# Computed variants of a nanobody against a Sigma-70 family RNA polymerase sigma factor

The target is a Sigma-70 family RNA polymerase sigma factor from Planctomycetaceae; the sequence shown may be one domain of it.

Target sequence: MSDVSTSQTHVSLLLRIRENDRDPEAWNAFVNRYGRRIYEWCLNRKLQPADAEDVTQNVLIKLARQMGSFEYQSNLTFRGWLRRITENAITDFFRELRAEKRASEIQAELDQLDSAIAQADLTTRLCDEFDLEILDIAKQRVKQRIEPQRWKAWEQISIEQKSGQEVADELGMLVPTVYSSRYQVQKMIAAEVEKLQECSEQIFRLNS

Starting nanobody, the first current lead: EVQLVESGGGLVQAGGSLRLSCVASGIGFNIKLMAWYRQPPGNERDWVATILGSLVFYADSVKGRFTVSRDNAKNTLYLQMNSLEPEDTATYYCWDIIRKIWGQGTLVTVSS

Computed backbone of the complex, before any changes:
Amino acid sequence: MSDVSTSQTHVSLLLRIRENDRDPEAWNAFVNRYGRRIYEWCLNRKLQPADAEDVTQNVLIKLARQMGSFEYQSNLTFRGWLRRITENAITDFFRELRAEKRASEIQAELDQLDSAIAQADLTTRLCDEFDLEILDIAKQRVKQRIEPQRWKAWEQISIEQKSGQEVADELGMLVPTVYSSRYQVQKMIAAEVEKLQECSEQIFRLNS
Amino acid sequence: EVQLVESGGGLVQAGGSLRLSCVASGIGFNIKLMAWYRQPPGNERDWVATILGSLVFYADSVKGRFTVSRDNAKNTLYLQMNSLEPEDTATYYCWDIIRKIWGQGTLVTVSS
Repeated sequence: MSDVSTSQTHVSLLLRIRENDRDPEAWNAFVNRYGRRIYEWCLNRKLQPADAEDVTQNVLIKLARQMGSFEYQSNLTFRGWLRRITENAITDFFRELRAEKRASEIQAELDQLDSAIAQADLTTRLCDEFDLEILDIAKQRVKQRIEPQRWKAWEQISIEQKSGQEVADELGMLVPTVYSSRYQVQKMIAAEVEKLQECSEQIFRLNS
Repeated sequence: EVQLVESGGGLVQAGGSLRLSCVASGIGFNIKLMAWYRQPPGNERDWVATILGSLVFYADSVKGRFTVSRDNAKNTLYLQMNSLEPEDTATYYCWDIIRKIWGQGTLVTVSS
């Protein structure tokens, strides 16, 4: 239930905003949903608040122009694509700033803003956001490929924090079967996360 | 400490016009990502329009009659309302999308 409503709402909203003149309410919903996230990414890159708002606006406008050409692929997520668009906009902002100032002065300012500390902090925050989204996608994919009872066993142990005996009693399973189900599900989720992270890291490195 | 204060509401006859203002205050405030909402008496707040840079999106019920504009020097967002109908009677609010701040509202009453 929850995974269906979350995924369909996300995709449905994207499809609606491709017809910008036909569904302005979808655009309002999109701006309210993603505007703050883009803004926070800009702040994590140490943009001043006014500059972060300008970049956020430019990203949203760019999305409006390019949304008709967005094609979902199995190795990309919308959030990964949005991150790439946002990082490109941030890079363009600093390039435009450099063009407006003397080269030596601009290079010193860019080196400070792109310091190893700032880069590591931004990378960590983006990885945290992608890790949560990647985990949700991985869970959805594994859930579709495994017996519902085994999935329930993993969920009750790992999410609901029940003991193996409590889960065995509730699901009508042997305790060893509960633990083997947990191991199987965790292994499958980890493999799917690794696959999705390789795709997301490749996108991130291309934008760095 | 951003504050939004709406003004310009009042009583007007059907077919008339009003211009609402939303004045934003706060250090270095930028009003680029803002919206107008309205709450008819006894009803939920309804979306009216959203400004995104040079782009403005309007609800179907107000399209062609209402126009959003802004004056960055005064940190003021405007809603020009033309061809008003009794169904436009509501308290009108401005909304800061990023900071999630509502204004206090200004009442518009359209009489037959």

All structures here are computed models, and whether a change helps or hurts binding is likewise a computational prediction that no measurement has confirmed. Residues are numbered sequentially along each chain, not by an antibody scheme.

## CDR1 and CDR2 over the helical surface

Entry for K32P/L52P/G53S: relative to the current lead, predicted binding deteriorates. In the lead, K32 in CDR1 forms a salt bridge with target D54 and packs against Q57, while L52 in CDR2 covers Q57, L60 and I61. P32 keeps only a marginal contact with Y39, and P52 rests on V31 instead. S53 still hydrogen-bonds to Q57, as the backbone of G53 did. The likely cost is the lost charge pairing and nonpolar cover, though the three mutations cannot be separated. The starting design remains the current lead.

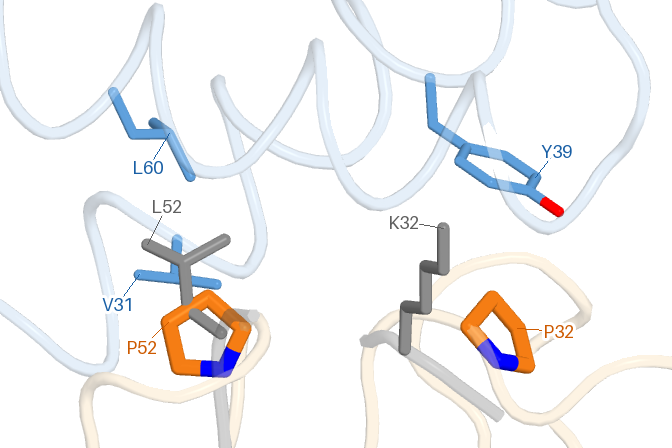
Close-up of K32P and L52P, with the old side chains in gray (earlier binder laid onto the new pose), the new ones in orange, and target residues V31, Y39 and L60 in blue. Only one of the repeated predictions is pictured each time, with dashes for its possible hydrogen bonds; the text counts only contacts that most of the models share.

Introducing L55Q/F57S/I98D is predicted to lower binding to the target by a large margin. In the lead, F57 in CDR2 packs on target P24 and W27, I98 in CDR3 packs on Y39, and L55 in CDR2 only grazes I61. The variant's modelled placement is too uncertain for its new contacts to be read. A plausible reason is that serine and aspartate are poor replacements for nonpolar side chains resting on aromatic ones, but the share of each mutation is unknown. The starting design stays in place.

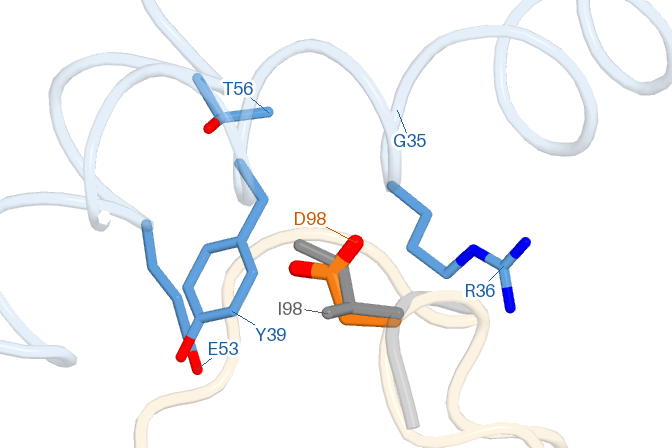
Close-up of I98D, with the variant laid onto the earlier design's pose and target residues G35, R36, Y39, E53 and T56 drawn.

L33D/L55S likely makes the nanobody a far looser binder than the current lead. L33 in CDR1 lies lightly against target T56 and L60, and L55 lightly against I61. Again the model does not settle on a dependable arrangement, so no replacement contacts can be described. An acidic side chain at position 33 would sit close to nonpolar L60 and not far from E53, an unfavorable setting that may explain the drop. L55S changes at the same time, so the blame cannot be assigned. The lead is unchanged.

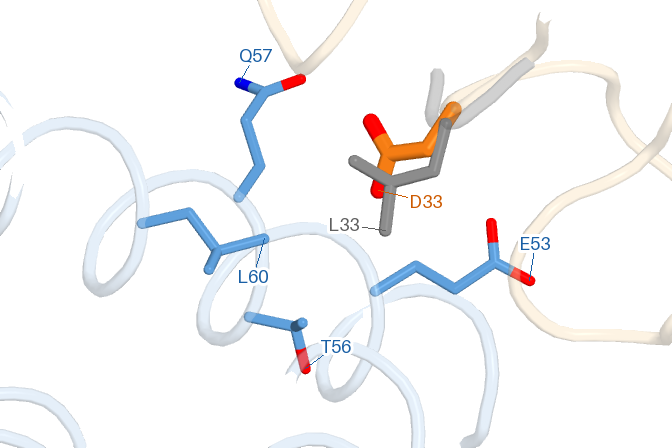
Close-up of L33D, with the variant laid onto the earlier design's pose and target residues E53, T56, Q57 and L60 drawn.

Versus the current lead, the N30K/L33S variant is probably the weaker binder. N30 in CDR1 lightly touches target A50, E53 and D54; K30 keeps only a slight contact with E53. S33 grazes Q57 in place of T56 and L60. Elsewhere L52 gains packing on V31 and I98 gains packing on T56, while the backbone hydrogen bond from G53 to Q57 disappears. Serine offers less nonpolar surface than leucine, a possible contributor, but N30K is not isolated. The starting design is still the one carried forward.

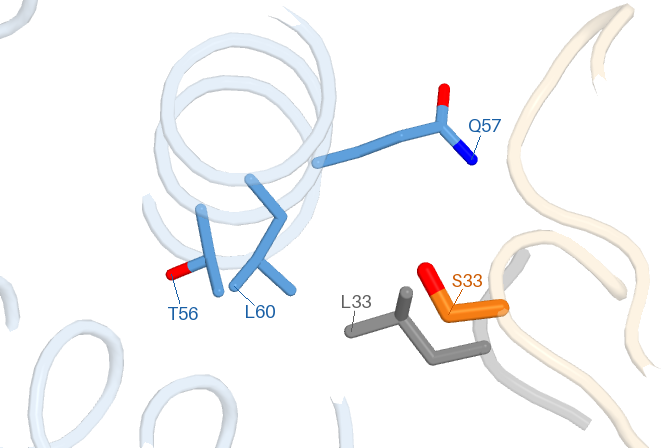
Close-up of L33S, with target residues T56, Q57 and L60 drawn.

## The CDR3 tip and its CDR1 neighbors

Entry for L55H/I98L: relative to the current lead, predicted binding improves. I98 in CDR3 packs on target Y39 alone, whereas L98 reaches G35, R36, Y39, E53 and T56. N30 also gains a hydrogen bond to D54, and the backbone of I97 gains one to R36; the backbone bond from G53 to Q57 is lost. H55 makes no steady contact with the target. The broader nonpolar packing of L98 is the likelier source of the gain, although the two mutations arrive together. This variant becomes the current lead, with H55 and L98 carried forward.

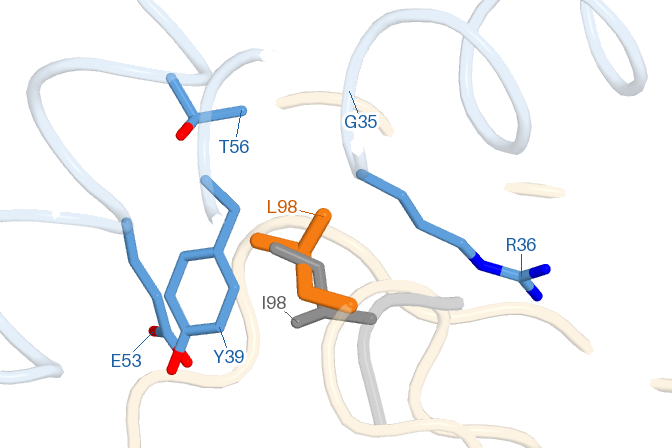
Close-up of I98L, with target residues G35, R36, Y39, E53 and T56 drawn.

Introducing L98I/R99K/K100F is predicted to lower binding to the target strongly. I98 retains packing on target G35, Y39 and T56 but gives up R36 and E53. K99 preserves the salt bridge that R99 makes with E53, and F100 still packs on R36, where K100 had placed a like charge. N30 loses its contacts with E53 and D54, and I97 its backbone hydrogen bond to R36. Those scattered losses fit the direction, but they do not clearly account for its size. The L55H/I98L design remains the lead.

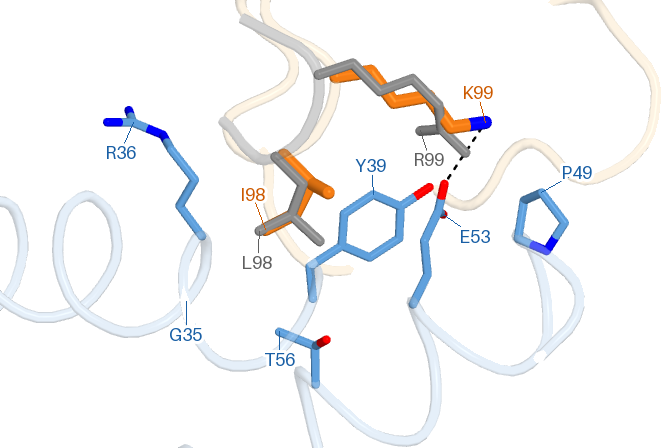
Close-up of L98I and R99K, with target residues G35, R36, Y39, P49, E53 and T56 drawn.

G28L/K32R/L33P likely makes the nanobody a much looser binder than the current lead. All three mutations lie in CDR1. R32 exchanges the salt bridge with target D54 for one with E53, L28 only skims A50 and E53, and P33 packs on V31 but leaves T56. N30 and L98 each lose a packing contact, with E53 and R36 respectively. Charge pairing survives, so it cannot explain the fall; proline's rigidity within the loop is one possible cause. The lead does not change.

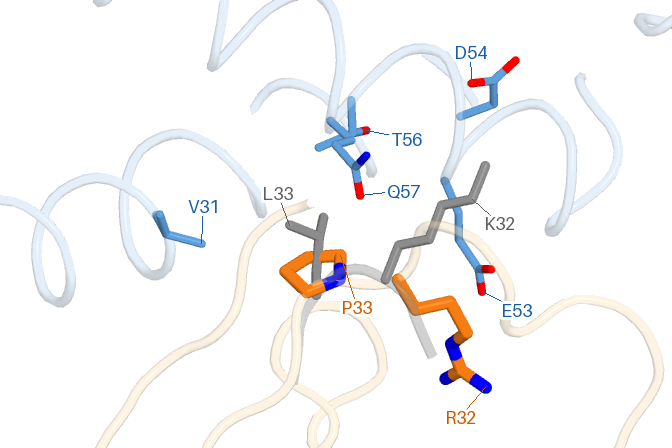
Close-up of K32R and L33P, with target residues V31, E53, D54, T56 and Q57 drawn.

## CDR2 and the edges of the paratope

Versus the current lead, the G53I/F57L variant is probably an equally good binder. Both mutations are in CDR2. I53 packs on target Q57 and I61 and makes a backbone hydrogen bond to Q57, which G53 only touches. L57 stays packed on W27, as F57 was. Meanwhile N30 loses its contacts with E53 and D54. New packing at one edge may be offset by losses at the other, with leucine still supplying a nonpolar surface for W27. With no predicted gain, the lead is kept and neither mutation is carried forward.

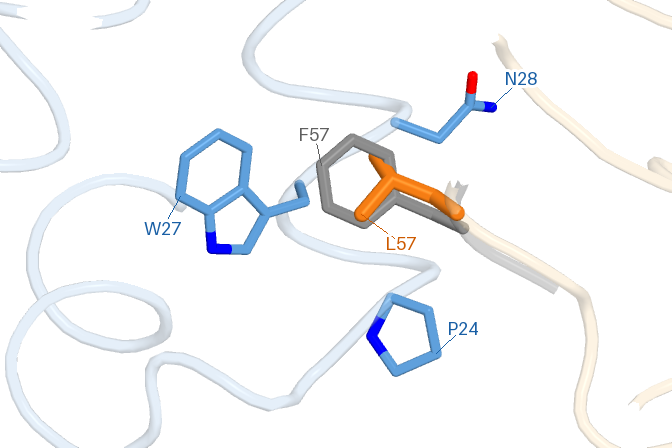
Close-up of F57L, with target residues P24, W27 and N28 drawn.

Entry for N30S/K100D: relative to the current lead, predicted binding deteriorates. N30 hydrogen-bonds to target D54, packs on E53 and makes a backbone hydrogen bond to E53; S30 merely brushes E53. D100 in CDR3 replaces a like charge near R36 with a salt bridge to it, yet the variant still ranks lower. The weakened CDR1 contact may outweigh the new charge pair, and L98 also loses its packing on R36. The two mutations are not tested apart. The lead remains as before.

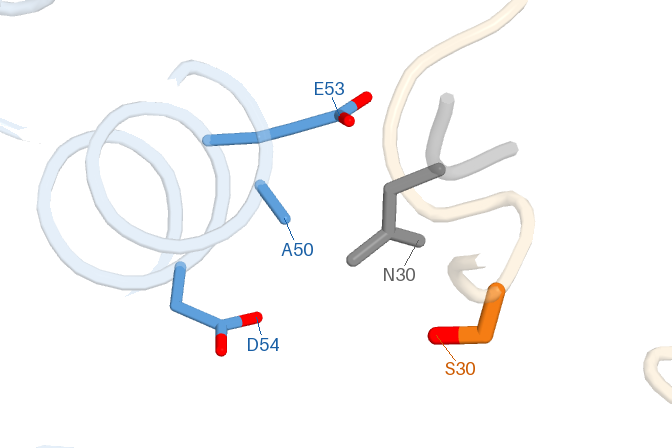
Close-up of N30S, with target residues A50, E53 and D54 drawn.

Introducing G28L/R99W is predicted to lower binding to the target sharply. In the lead, R99 in CDR3 forms a salt bridge with target E53, while G28 in CDR1 barely meets P49 and A50. The model gives no reliable position for either new side chain. Tryptophan carries no charge to pair with E53, which offers a reasonable explanation, though G28L may contribute. R99 and G28 therefore stay in the lead.

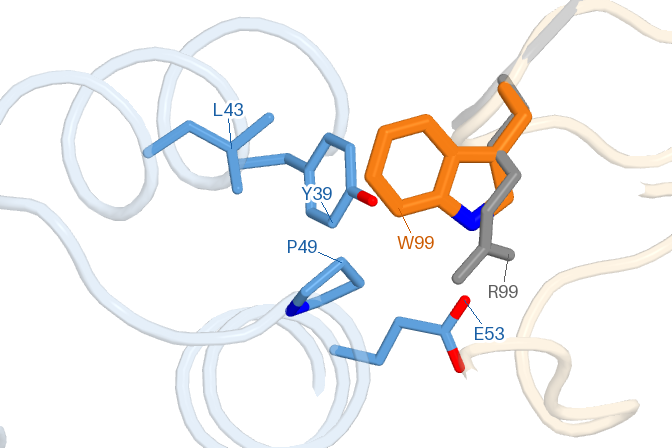
Close-up of R99W, with the variant laid onto the earlier design's pose and target residues Y39, L43, P49 and E53 drawn.

L52F/G53D/I97F likely makes the nanobody a far looser binder than the current lead. L52 packs on target Q57, G53 lightly touches the same residue, and I97 in CDR3 packs on V31 and N32 while its backbone hydrogen-bonds to R36. With the mutations in place, the predicted interface is no longer dependable enough to list contacts. Two larger aromatic rings may not fit where smaller aliphatic side chains did, but G53D is an equally open suspect. The lead holds.

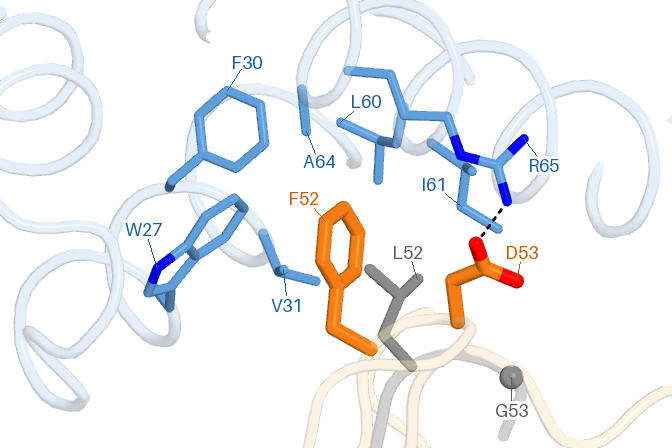
Close-up of L52F and G53D, with target residues W27, F30, V31, L60, I61, A64 and R65 drawn.

Versus the current lead, the T50N/K100W variant is probably much the weaker binder. T50 in CDR2 hydrogen-bonds to target N28, and K100 packs on R36 despite their shared positive charge. Neither N50 nor W100 has a trustworthy modelled contact. Asparagine can also hydrogen-bond, so polarity alone does not explain the result; the bulk of tryptophan is another possibility. The contacts cannot decide between them. The lead is retained.

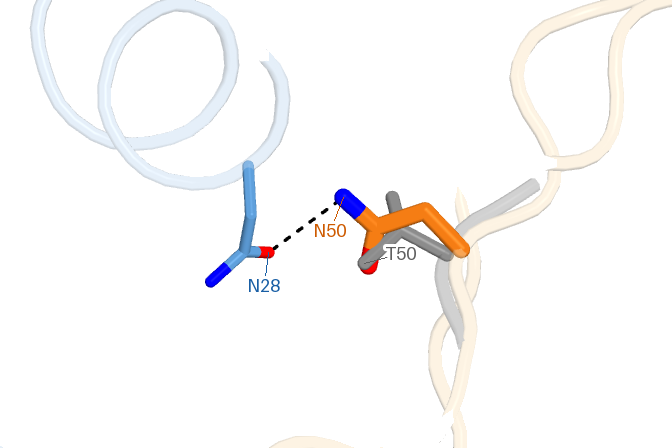
Close-up of T50N, with target residue N28 drawn.

## CDR1 and CDR3 together

Entry for K32Q/G53T/W95E: relative to the current lead, predicted binding deteriorates. Q32 gives up the salt bridge with target D54 but hydrogen-bonds to Q57 and packs on it. T53 gains packing on Q57 and I61, and R99 gains contact with Y39. Against these, W95 in CDR3 loses its hydrogen bond to N32, and E95 finds no steady partner. That loss is a plausible reason for the decline, though K32Q may share it. The lead is unaltered.

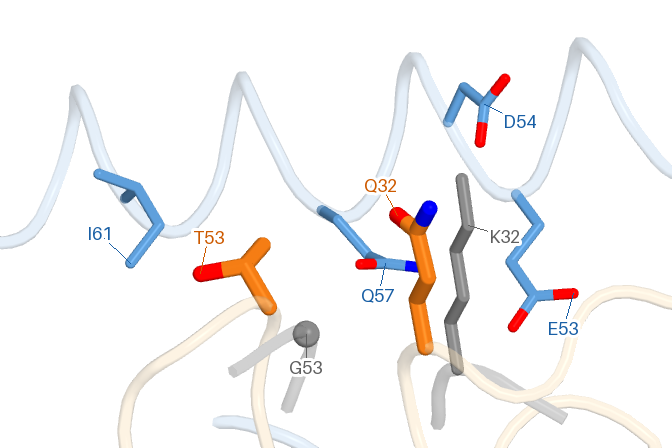
Close-up of K32Q and G53T, with target residues E53, D54, Q57 and I61 drawn.

Introducing K32N/L33I/K100A is predicted to raise binding to the target. N32 loses the salt bridge with target D54 and only touches E53. I33 packs on T56 and Q57, where L33 made marginal contact, and A100 removes the positive charge near R36. R99 adds a hydrogen bond and packing on Y39, and F57 regains P24; L98 no longer packs on R36. Firmer nonpolar packing and relief of charge repulsion may together outweigh the lost salt bridge. The three mutations are inseparable here, and all are carried into the new current lead.

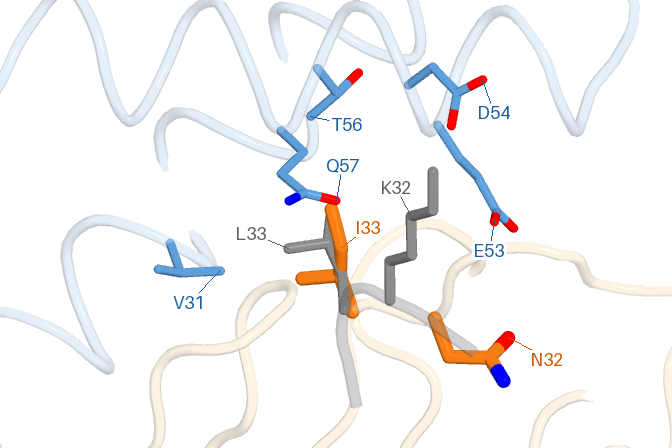
Close-up of K32N and L33I, with target residues V31, E53, D54, T56 and Q57 drawn.

W95M/L98S likely makes the nanobody a far looser binder than the current lead. W95 hydrogen-bonds to target N32, and L98 packs on G35, Y39, E53 and T56. In the variant the nanobody shifts on the target, and neither M95 nor S98 keeps a steady contact. Methionine's side chain cannot replace tryptophan's hydrogen bond, and serine is small and polar where leucine provided nonpolar cover. Either loss could contribute to the shift. The K32N/L33I/K100A design stays the lead.

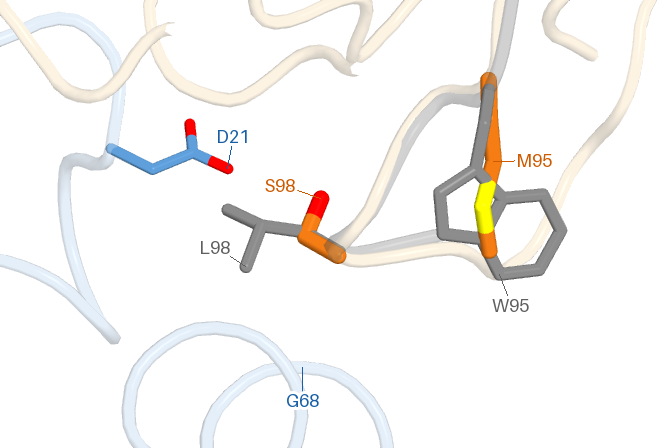
Close-up of W95M and L98S, with the old binder laid onto the new pose and target residues D21 and G68 drawn.

## The final design

The last lead is the best design overall, predicted to bind far better than the starting nanobody. It differs by K32N, L33I, L55H, I98L and K100A.

Final nanobody: EVQLVESGGGLVQAGGSLRLSCVASGIGFNINIMAWYRQPPGNERDWVATILGSHVFYADSVKGRFTVSRDNAKNTLYLQMNSLEPEDTATYYCWDILRAIWGQGTLVTVSS

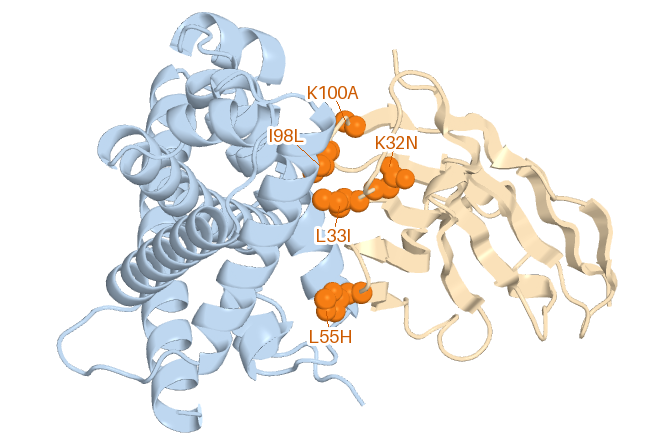
The whole final complex, with the target in pale blue, the binder in pale orange, and the side chains that differ from the start as orange spheres.

## What this target wants from a binder

The predictions favor a nonpolar CDR3 tip. L98 packs among G35, Y39, E53 and T56, and every variant with aspartate, serine or isoleucine in its place ranks lower, though always with other mutations present. Beside it, R99 pairs with E53 and reaches Y39. Lysine keeps the charge pair, but its variant still falls, so arginine is the safer choice. I97 covers V31 and N32, and W95 hydrogen-bonds to N32; variants replacing either fare worse.

In CDR1, position 33 favors isoleucine against T56 and Q57, while aspartate, serine and proline all appear in weaker variants. Position 32 does not strictly need its salt bridge with D54, since asparagine sits in the best design. N30 is worth keeping for its proximity to E53 and D54.

In CDR2, T50 is best left to hydrogen-bond with N28, alongside framework residues Y37 and W47. L52 should remain aliphatic, and position 57 should offer a nonpolar surface to P24 and W27, where phenylalanine or leucine seems acceptable. Position 53 tolerates isoleucine in one variant without a predicted gain.

Near R36, small A100 is favored over lysine, but only as part of a combined change; an acidic residue there forms a salt bridge without rescuing its variant. The main things to avoid are polar or acidic side chains at the nonpolar contacts, proline in CDR1, and large aromatic replacements around CDR3. Because most mutations were tried in combination, these remain predicted preferences, not settled rules.